Researcher: An arginine on a target loop, paired with aspartates from an antibody Fv, marks this site on the C-deglycosylation enzyme beta subunit from Eubacteriales.

The target sequence is: MDFQAYNKIFVCKENIQNVKVEGTVIGYEFKIKYPSYRGTFLSCIEELRFKMDGEEIAKDDIYFCLNNKQFLLDELPECFKEYWFVREKATVRVMKAGGIESGEHELNAFMKHRIPYTGYFGQYLVLDSDVTDRLTAE

The starting antibody is: VH: EVQLVQSGAEVKKPGASVKVSCKASGYIDEEDLMHWVRQAPGQGLEWIGGILPVIDEAVYRRKFQGRVTMTADTSTSTVYMELSSLRSEDTAVYYCAREEDNSGLDVWGQGTLVTVSS VL: DVQVTQSPSSLSASVGDRVTITCRSSQSLLFGIGKNYLSWYLHKPGKAPQLLIYEASTRASGVPDRFSGSGSGTDFTLTISSLQPEDFATYYCMQNLFLSLTFGQGTKVEIK

Computed backbone of the complex, before any changes:
């Protein structure tokens, strides 16, 4: 079985959007899907990192948004009751004053995650999902 | 309403190949898994493999590895299964089926009889 | 592969009878938020299989109330509460948690 084939769905094709609160652009956001044929609990995400145009996005500026909730990346290990369904798009919200410029951008997305159902017996495997895609900001 | 329509029956000699098509005649999400299942005379249902059309990537049951190839053409909403080095025990009805959200095989094609005889 | 074994292999019944078919998996099919990755199918010669039950107990769209599924983990049951003429067929369970997907060997329900 080739779990790495699912890396192709990790970064969603939707445009990057600026996030506006009370008339002020406070950052931008993009969408990701869990790169597997089954969903997972958020606590199975061991590491989640992003680069935008080659620059690492500081983890304290990232909110992972799922199920109408927002999580800091450091909170994910404790989220053993929050389930990410395979077709559900999560929103990655990046705090950045002024947001992102319109036009094309390069996103690198990296996830280290546990797969508890590999092979015949639900045995546990750790995978790295590492993709680079181009997205357009409007 | 979704229907899966398969190509017609085939008669083949041992050692030949067969390619079966499965076309959707309605909306099918290309992120749905498309499976191939067969039934030989007097036997039960046997899973052969599955394909994710959006990325044209397949996984095969080990016993078919090396003899089966599955492909997808999302522009025509069609998936294909090709089985090579045919043997008499490959005589079966071959079905395509959709799996939506890991919830079982909810839409099936009408089946394609493949007969392998000398 | 995860083994999925049905019992009985065949049975004879009359219209109106209550029928039960069991399915046992060699590994637990319970995963995630309490989902059981087991489904039930009806199959008649010359026709495509039909999904009856998925996630062990959820009826597929258009499936009559007389069909119900139960069980969790390794032991599952399909029940037909009152057998109808169109229900004489072969029934299969299938697990879809592990790859390869595996079907039970089938249970043929025949007219007594």
């Amino acid at each position: 079985m080739d779990f790495q084939a699912y890396n192709k769905i990790f970064v969603c094709k939707e445009n990057i959007q600026n996030v506006k609160v009370e008339g002020t652009v406070i950052g931008y956001e993009f969408k990701i899907k869990y790169p597997s044929y089954r969903g997972t609990f958020l606590s199975c995400i061991e590491e989640l990192r992003f680069k935008m145009d080659g620059e690492e996005i500081a983890k304290d500026d990232i909110y992972f948004c799922l199920n109408n909730k927002q999580f800091l990346l450091d909170e994910l290990p404790e989220c053993f009751k929050e389930y990410w369904f395979v077709r559900e798009k999560a929103t990655v919200r990046v705090m950045k004053a002024g947001g992102i410029e319109s036009g094309e951008h390069e996103l690198n997305a990296f996830m280290k995650h546990r797969i508890p159902y590999t092979g015949y017996f639900g045995q546990y495997l750790v995978l790295d999902s590492d993709v680079t895609d181009r997205l357009t900001a409007e | 309403e979704v229907q899966l329509v398969q190509s017609g029956a085939e008669v083949k000699k041992p050692g030949a190949s067969v390619k079966v098509s499965c076309k959707a005649s309605g909306y099918i999400d290309e992120e749905d898994l498309m499976h191939w299942v067969r039934q030989a005379p007097g036997q039960g249902l046997e899973w052969i493999g599955g394909i994710l059309p959006v990325i044209d990537e397949a996984v095969y049951r080990r016993k078919f590895q090396g003899r089966v190839t599955m492909t997808a053409d999302t522009s025509t909403s069609t998936v294909y299964m090709e089985l090579s080095s045919l043997r008499s025990e490959d005589t079966a009805v071959y079905y395509c089926a959709r799996e939506e959200d890991n919830s079982g095989l909810d839409v099936w094609g009408q089946g394609t009889l493949v007969t392998v005889s000398s | 592969d995860v083994q999925v074994t049905q019992s009985p292999s065949s049975l004879s019944a009359s219209v109106g009878d209550r029928v039960t078919i069991t399915c046992r998996s060699s590994q637990s099919l319970l995963f995630g938020i309490g989902k059981n990755y087991l489904s039930w199918y009806l199959h008649k010669p010359g026709k495509a299989p039909q999904l009856l039950i998925y996630e062990a107990s959820t009826r597929a769209s258009g499936v009559p109330d007389r069909f119900s599924g139960s069980g969790s983990g390794t032991d599952f049951t399909l029940t037909i509460s009152s057998l109808q003429p169109e229900d004489f067929a072969t029934y299969y369970c299938m697990q879809n948690l592990f790859l390869s997907l595996t079907f039970g060997q089938g249970t043929k329900v025949e007219i007594k």

Modeller: That arginine is R87, which forms salt bridges with H:D29 and H:D32. H: and L: mark the antibody's heavy and light chains, target residues have no prefix, and numbering runs sequentially along each chain. All structures and binding effects here are computed, so experiments might show something different.

Researcher: What happens to predicted binding if we go with H:D101A?

Modeller: It gets weaker. This CDR-H3 aspartate only grazes R87, and the variant has no reliable structure. Removing a negative charge near the arginine may cost some attraction.

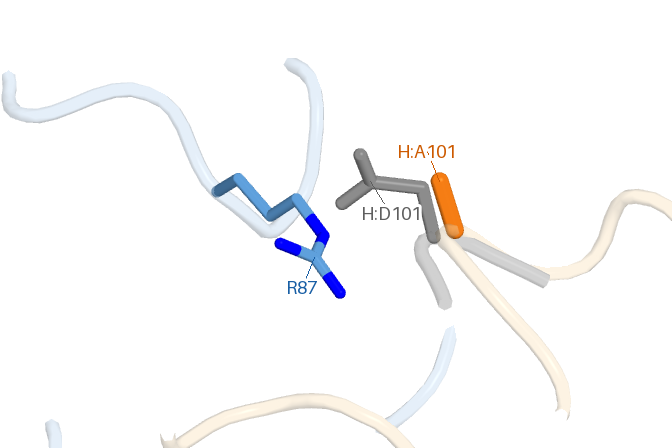
H:D101A beside R87, with the old side chain gray, the new one orange and the target blue. The close-ups each come from a single predicted structure, whose polar contacts are dashed; the description keeps to bonds found in a majority of the models.

Researcher: In what direction, if any, would H:L33K with L:F98W move binding?

Modeller: Downward, in the prediction. H:L33 in CDR-H1 lightly touches Y6, while L:F98 in CDR-L3 brushes Y37, Y117 and G119. The new contacts are uncertain, and either the added charge or the larger ring could be responsible.

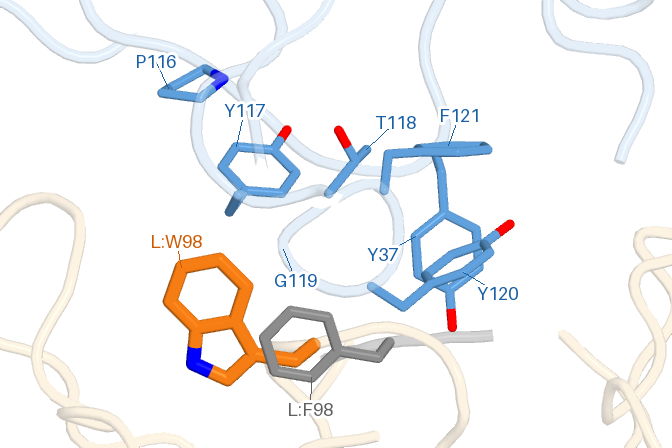
L:F98W with target residues including Y37, Y117 and G119.

Researcher: Is the L:L97G variant expected to bind worse?

Modeller: Yes, worse. This CDR-L3 leucine rests against Y117, and its backbone hydrogen-bonds to Y37 and R38. The variant cannot be placed reliably, but glycine has no side chain to offer Y117 and may loosen that backbone.

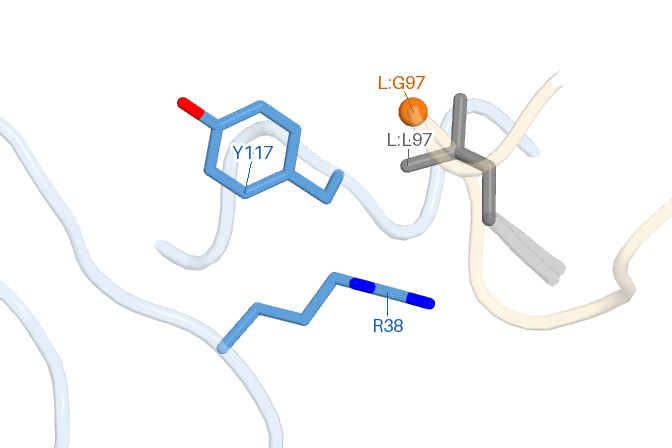
L:L97G with the target's R38 and Y117.

Researcher: Assume L:L97R is introduced instead. Is binding predicted to drop?

Modeller: Yes, it is predicted to drop, again without a dependable structure. Since both glycine and a long, charged side chain fall short, I infer that the spot beside Y117 suits leucine's moderate, nonpolar bulk.

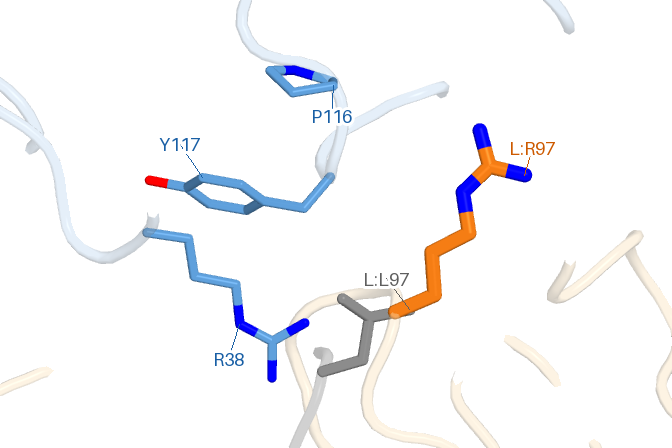
L:L97R with the target's R38, P116 and Y117.

Researcher: What happens with L:G32A and L:F98Y together?

Modeller: Predicted binding is roughly unchanged, so the start remains the current lead. In CDR-L1, alanine settles against F41, which glycine only skims, and the tyrosine sits more closely against Y117 and G119. The closer packing brings no evident benefit.

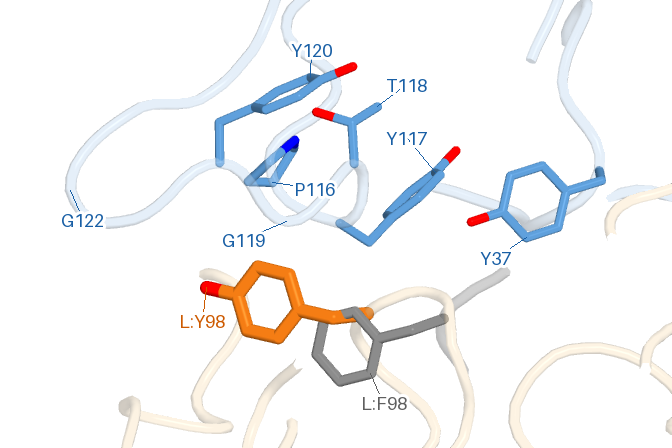
L:F98Y with target residues including Y37, Y117 and G119.

Researcher: Which way, if any, would L:I33D move binding?

Modeller: Downward, as modelled. This CDR-L1 isoleucine lies against F41. Where the aspartate would sit is unclear, but a carboxylate is probably a poor partner for that nonpolar ring.

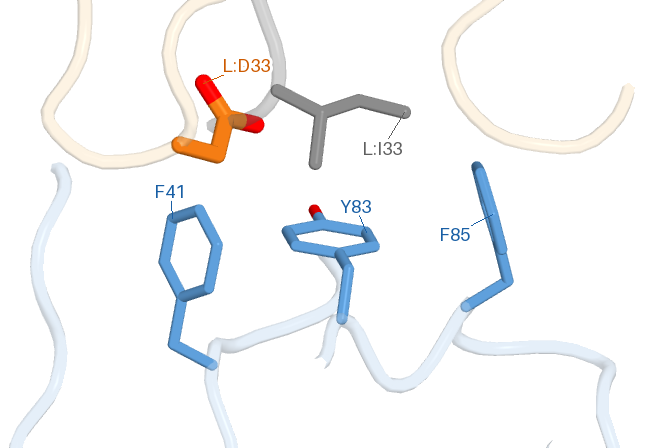
L:I33D with the target's F41, Y83 and F85.

Researcher: Is the H:E57I variant predicted to bind worse?

Modeller: Yes, worse. This CDR-H2 glutamate touches A5 and forms a salt bridge with K8, though it also lies near the like-charged D2. The variant's geometry is uncertain, but losing the bridge seems to outweigh any relief from repulsion.

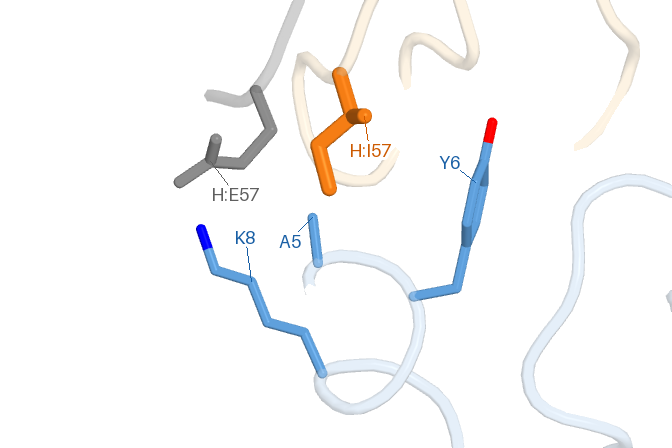
H:E57I with the target's A5, Y6 and K8.

Researcher: Assume L:F31G and L:L99D are introduced. Is binding predicted to drop?

Modeller: Yes, it is. L:F31 in CDR-L1 covers P116 and Y117, and L:L99 in CDR-L3 meets M1 and Y37. No trustworthy arrangement emerges for the pair. Both mutations remove nonpolar surface, so neither can be singled out.

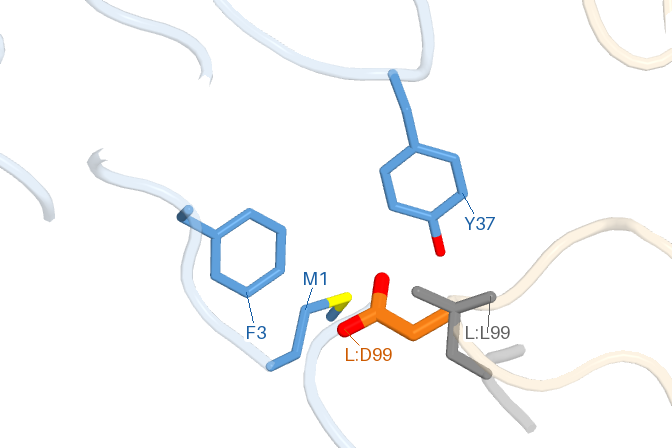
L:L99D with M1, F3 and Y37, the variant laid onto the earlier design's pose.

Researcher: What happens to binding if we go with L:L101F?

Modeller: It is predicted to improve, and this becomes the current lead. The CDR-L3 leucine has no steady target contact, whereas phenylalanine packs against Y37, probably because its larger ring spans the gap. Elsewhere, H:E31 gains contact with R87.

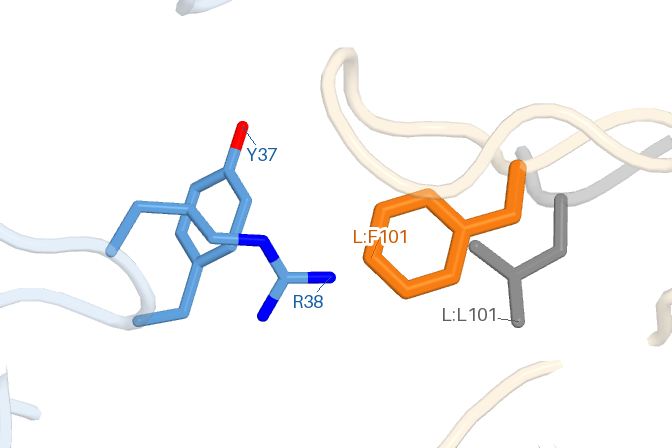
L:L101F with the target's Y37 and R38.

Researcher: In what direction, if any, would H:L33G move binding from there?

Modeller: Sharply downward, in the prediction. The leucine's faint contact with Y6 doesn't explain so large a loss, and the variant has no reliable structure. Perhaps leucine supports the shape of CDR-H1, whose acidic residues face R87.

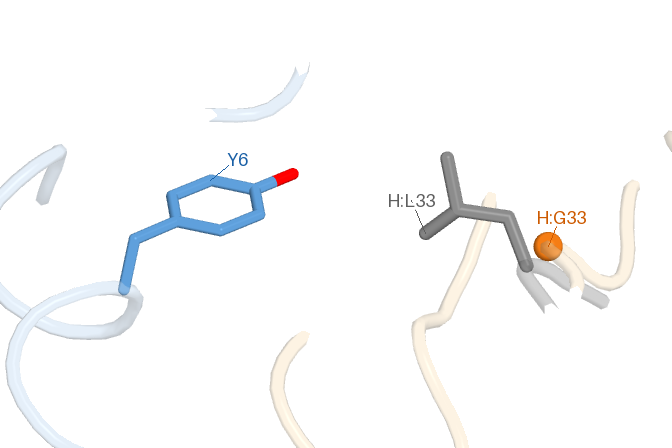
H:L33G with the target's Y6.

Researcher: Is the L:F31Y variant expected to bind worse?

Modeller: No, better, and the mutation joins L:L101F in the current lead. Tyrosine keeps the ring's contacts with P116 and Y117, adds packing against G39 and Y83, and hydrogen-bonds to the G39 backbone. The added hydroxyl plausibly anchors a ring that already fits.

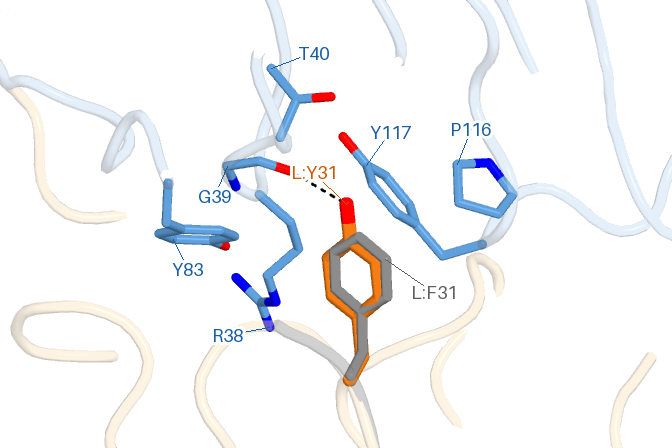
L:F31Y with target residues including G39, Y83, P116 and Y117.

Researcher: Assume H:I55V is introduced. Is binding predicted to drop?

Modeller: No, it is predicted to stay level, so the current lead stands. In that lead, this CDR-H2 isoleucine lies against K8 and I9 on a target helix. The shorter valine keeps only K8, while H:D101 gains a salt bridge with R87, which may offset the loss.

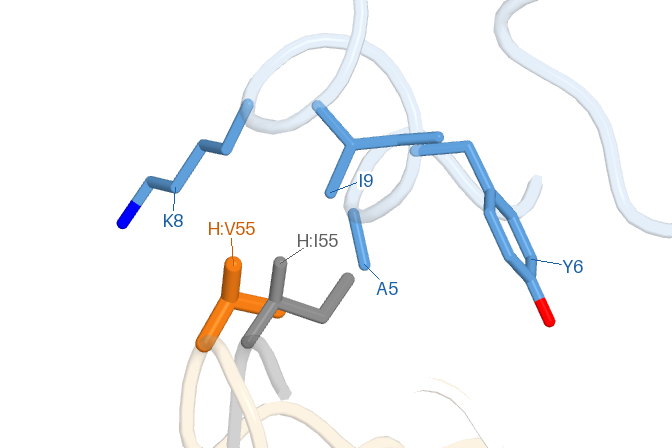
H:I55V with the target's A5, Y6, K8 and I9.

Researcher: What happens if we combine H:I55V with L:F98M?

Modeller: Predicted binding improves greatly, and both enter the current lead. Valine touches K8 and I9, and methionine touches Y117, just as their predecessors do. The differences lie elsewhere: H:L33 now packs against Y37, H:E99 hydrogen-bonds to it, and H:E31 gains a backbone hydrogen bond to R87. In exchange, R38 loses its salt bridge with H:E99 and its packing with H:N102, and the L:L97 backbone lets go of Y37.

Since valine alone is neutral, this step points to methionine, by itself or in partnership with valine. Its flexible side chain may let the surrounding loops settle differently.

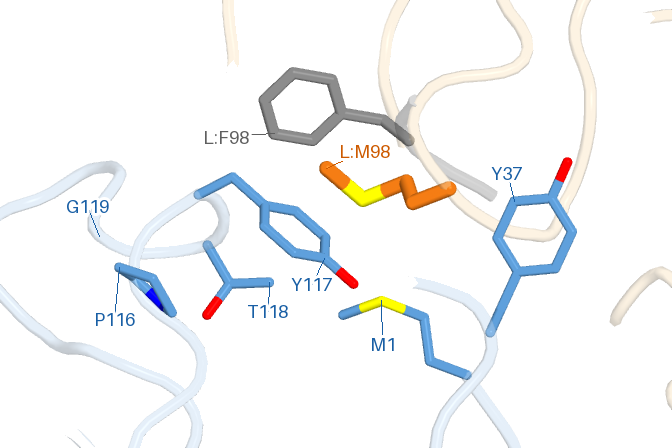
L:F98M with target residues including M1, Y37 and Y117.

Researcher: Which way, if any, would H:V55W with L:L97D move binding?

Modeller: Far downward, as computed. Tryptophan keeps K8 but trades I9 for K13. Aspartate only grazes R38 and Y117, losing leucine's backbone hydrogen bond and packing. L:Y31 also slips off G39 and Y83, and L:Q27 loses its hydrogen bond to the Y117 backbone. Gains elsewhere, including a salt bridge from H:E30 to K33, don't compensate. The other L:L97 variants make aspartate a suspect, but tryptophan may contribute.

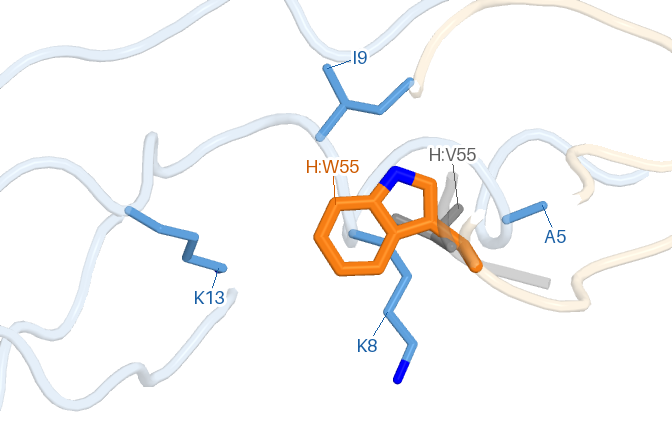
H:V55W with the target's A5, K8, I9 and K13.

Researcher: Is the variant with H:E57I and L:G32W predicted to bind worse?

Modeller: Yes, much worse. Isoleucine still touches A5 and K8 but cannot form the salt bridge. Tryptophan presses against F41, C44 and P116, where glycine only skims F41 and Y83. Although L:L99 gains contact with M1, L:Y31 loses its packing against G39, and the hydrogen bonds from L:Q27 to Y117 and L:N96 to Y37 disappear. The bulky ring may displace the light-chain loops, but its effect cannot be separated from the lost charge.

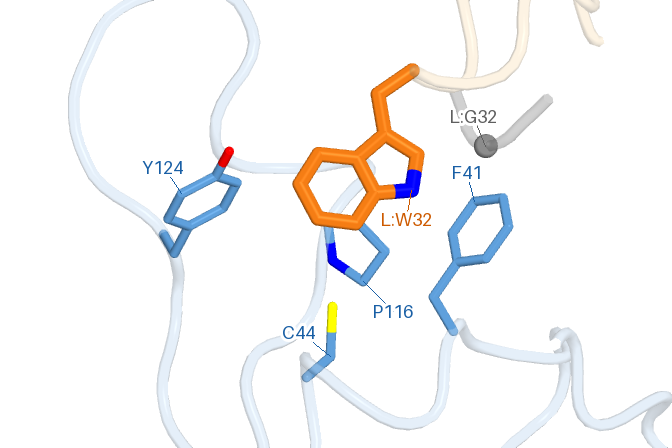
L:G32W with F41, C44, P116 and Y124, the old binder laid onto the new pose.

Researcher: Which design ranks best overall?

Modeller: The one carrying H:I55V, L:F31Y, L:F98M and L:L101F. It has a confidently modelled interface and is predicted to bind far better than the start.

Its sequence is: VH: EVQLVQSGAEVKKPGASVKVSCKASGYIDEEDLMHWVRQAPGQGLEWIGGILPVVDEAVYRRKFQGRVTMTADTSTSTVYMELSSLRSEDTAVYYCAREEDNSGLDVWGQGTLVTVSS VL: DVQVTQSPSSLSASVGDRVTITCRSSQSLLYGIGKNYLSWYLHKPGKAPQLLIYEASTRASGVPDRFSGSGSGTDFTLTISSLQPEDFATYYCMQNLMLSFTFGQGTKVEIK

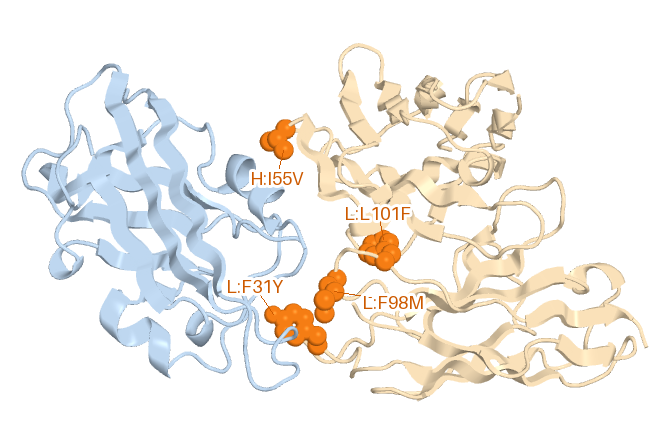
The whole final complex, with the target pale blue, the binder pale orange and side chains that differ from the start as orange spheres.

Researcher: So what does this target want from a binder?

Modeller: The predictions favor acidic heavy-chain residues facing its positive charges: H:D29 and H:D32 at R87 with H:D101 nearby, H:E31 at K33, and H:E57 at K8. Along the helix, the moderate nonpolar side chains of H:L52 and H:V55 suffice.

Around the target's Y37, they favor packing from L:F101, L:L99 and H:L33, with hydrogen bonds from H:E99, H:N102 and the L:N96 backbone. Beside Y117, they favor leucine at L:97, methionine at L:98 in the company of H:V55, and a tyrosine at L:31 that also reaches the G39 backbone. L:I33 supplies nonpolar contact with Y83 and F85.

They argue against removing the charge at H:57 or H:101, placing glycine at H:33 or L:97, and introducing charge at L:33 or L:97. Tryptophan appears only in paired mutations predicted to weaken binding, so added bulk deserves caution even where it makes new contacts.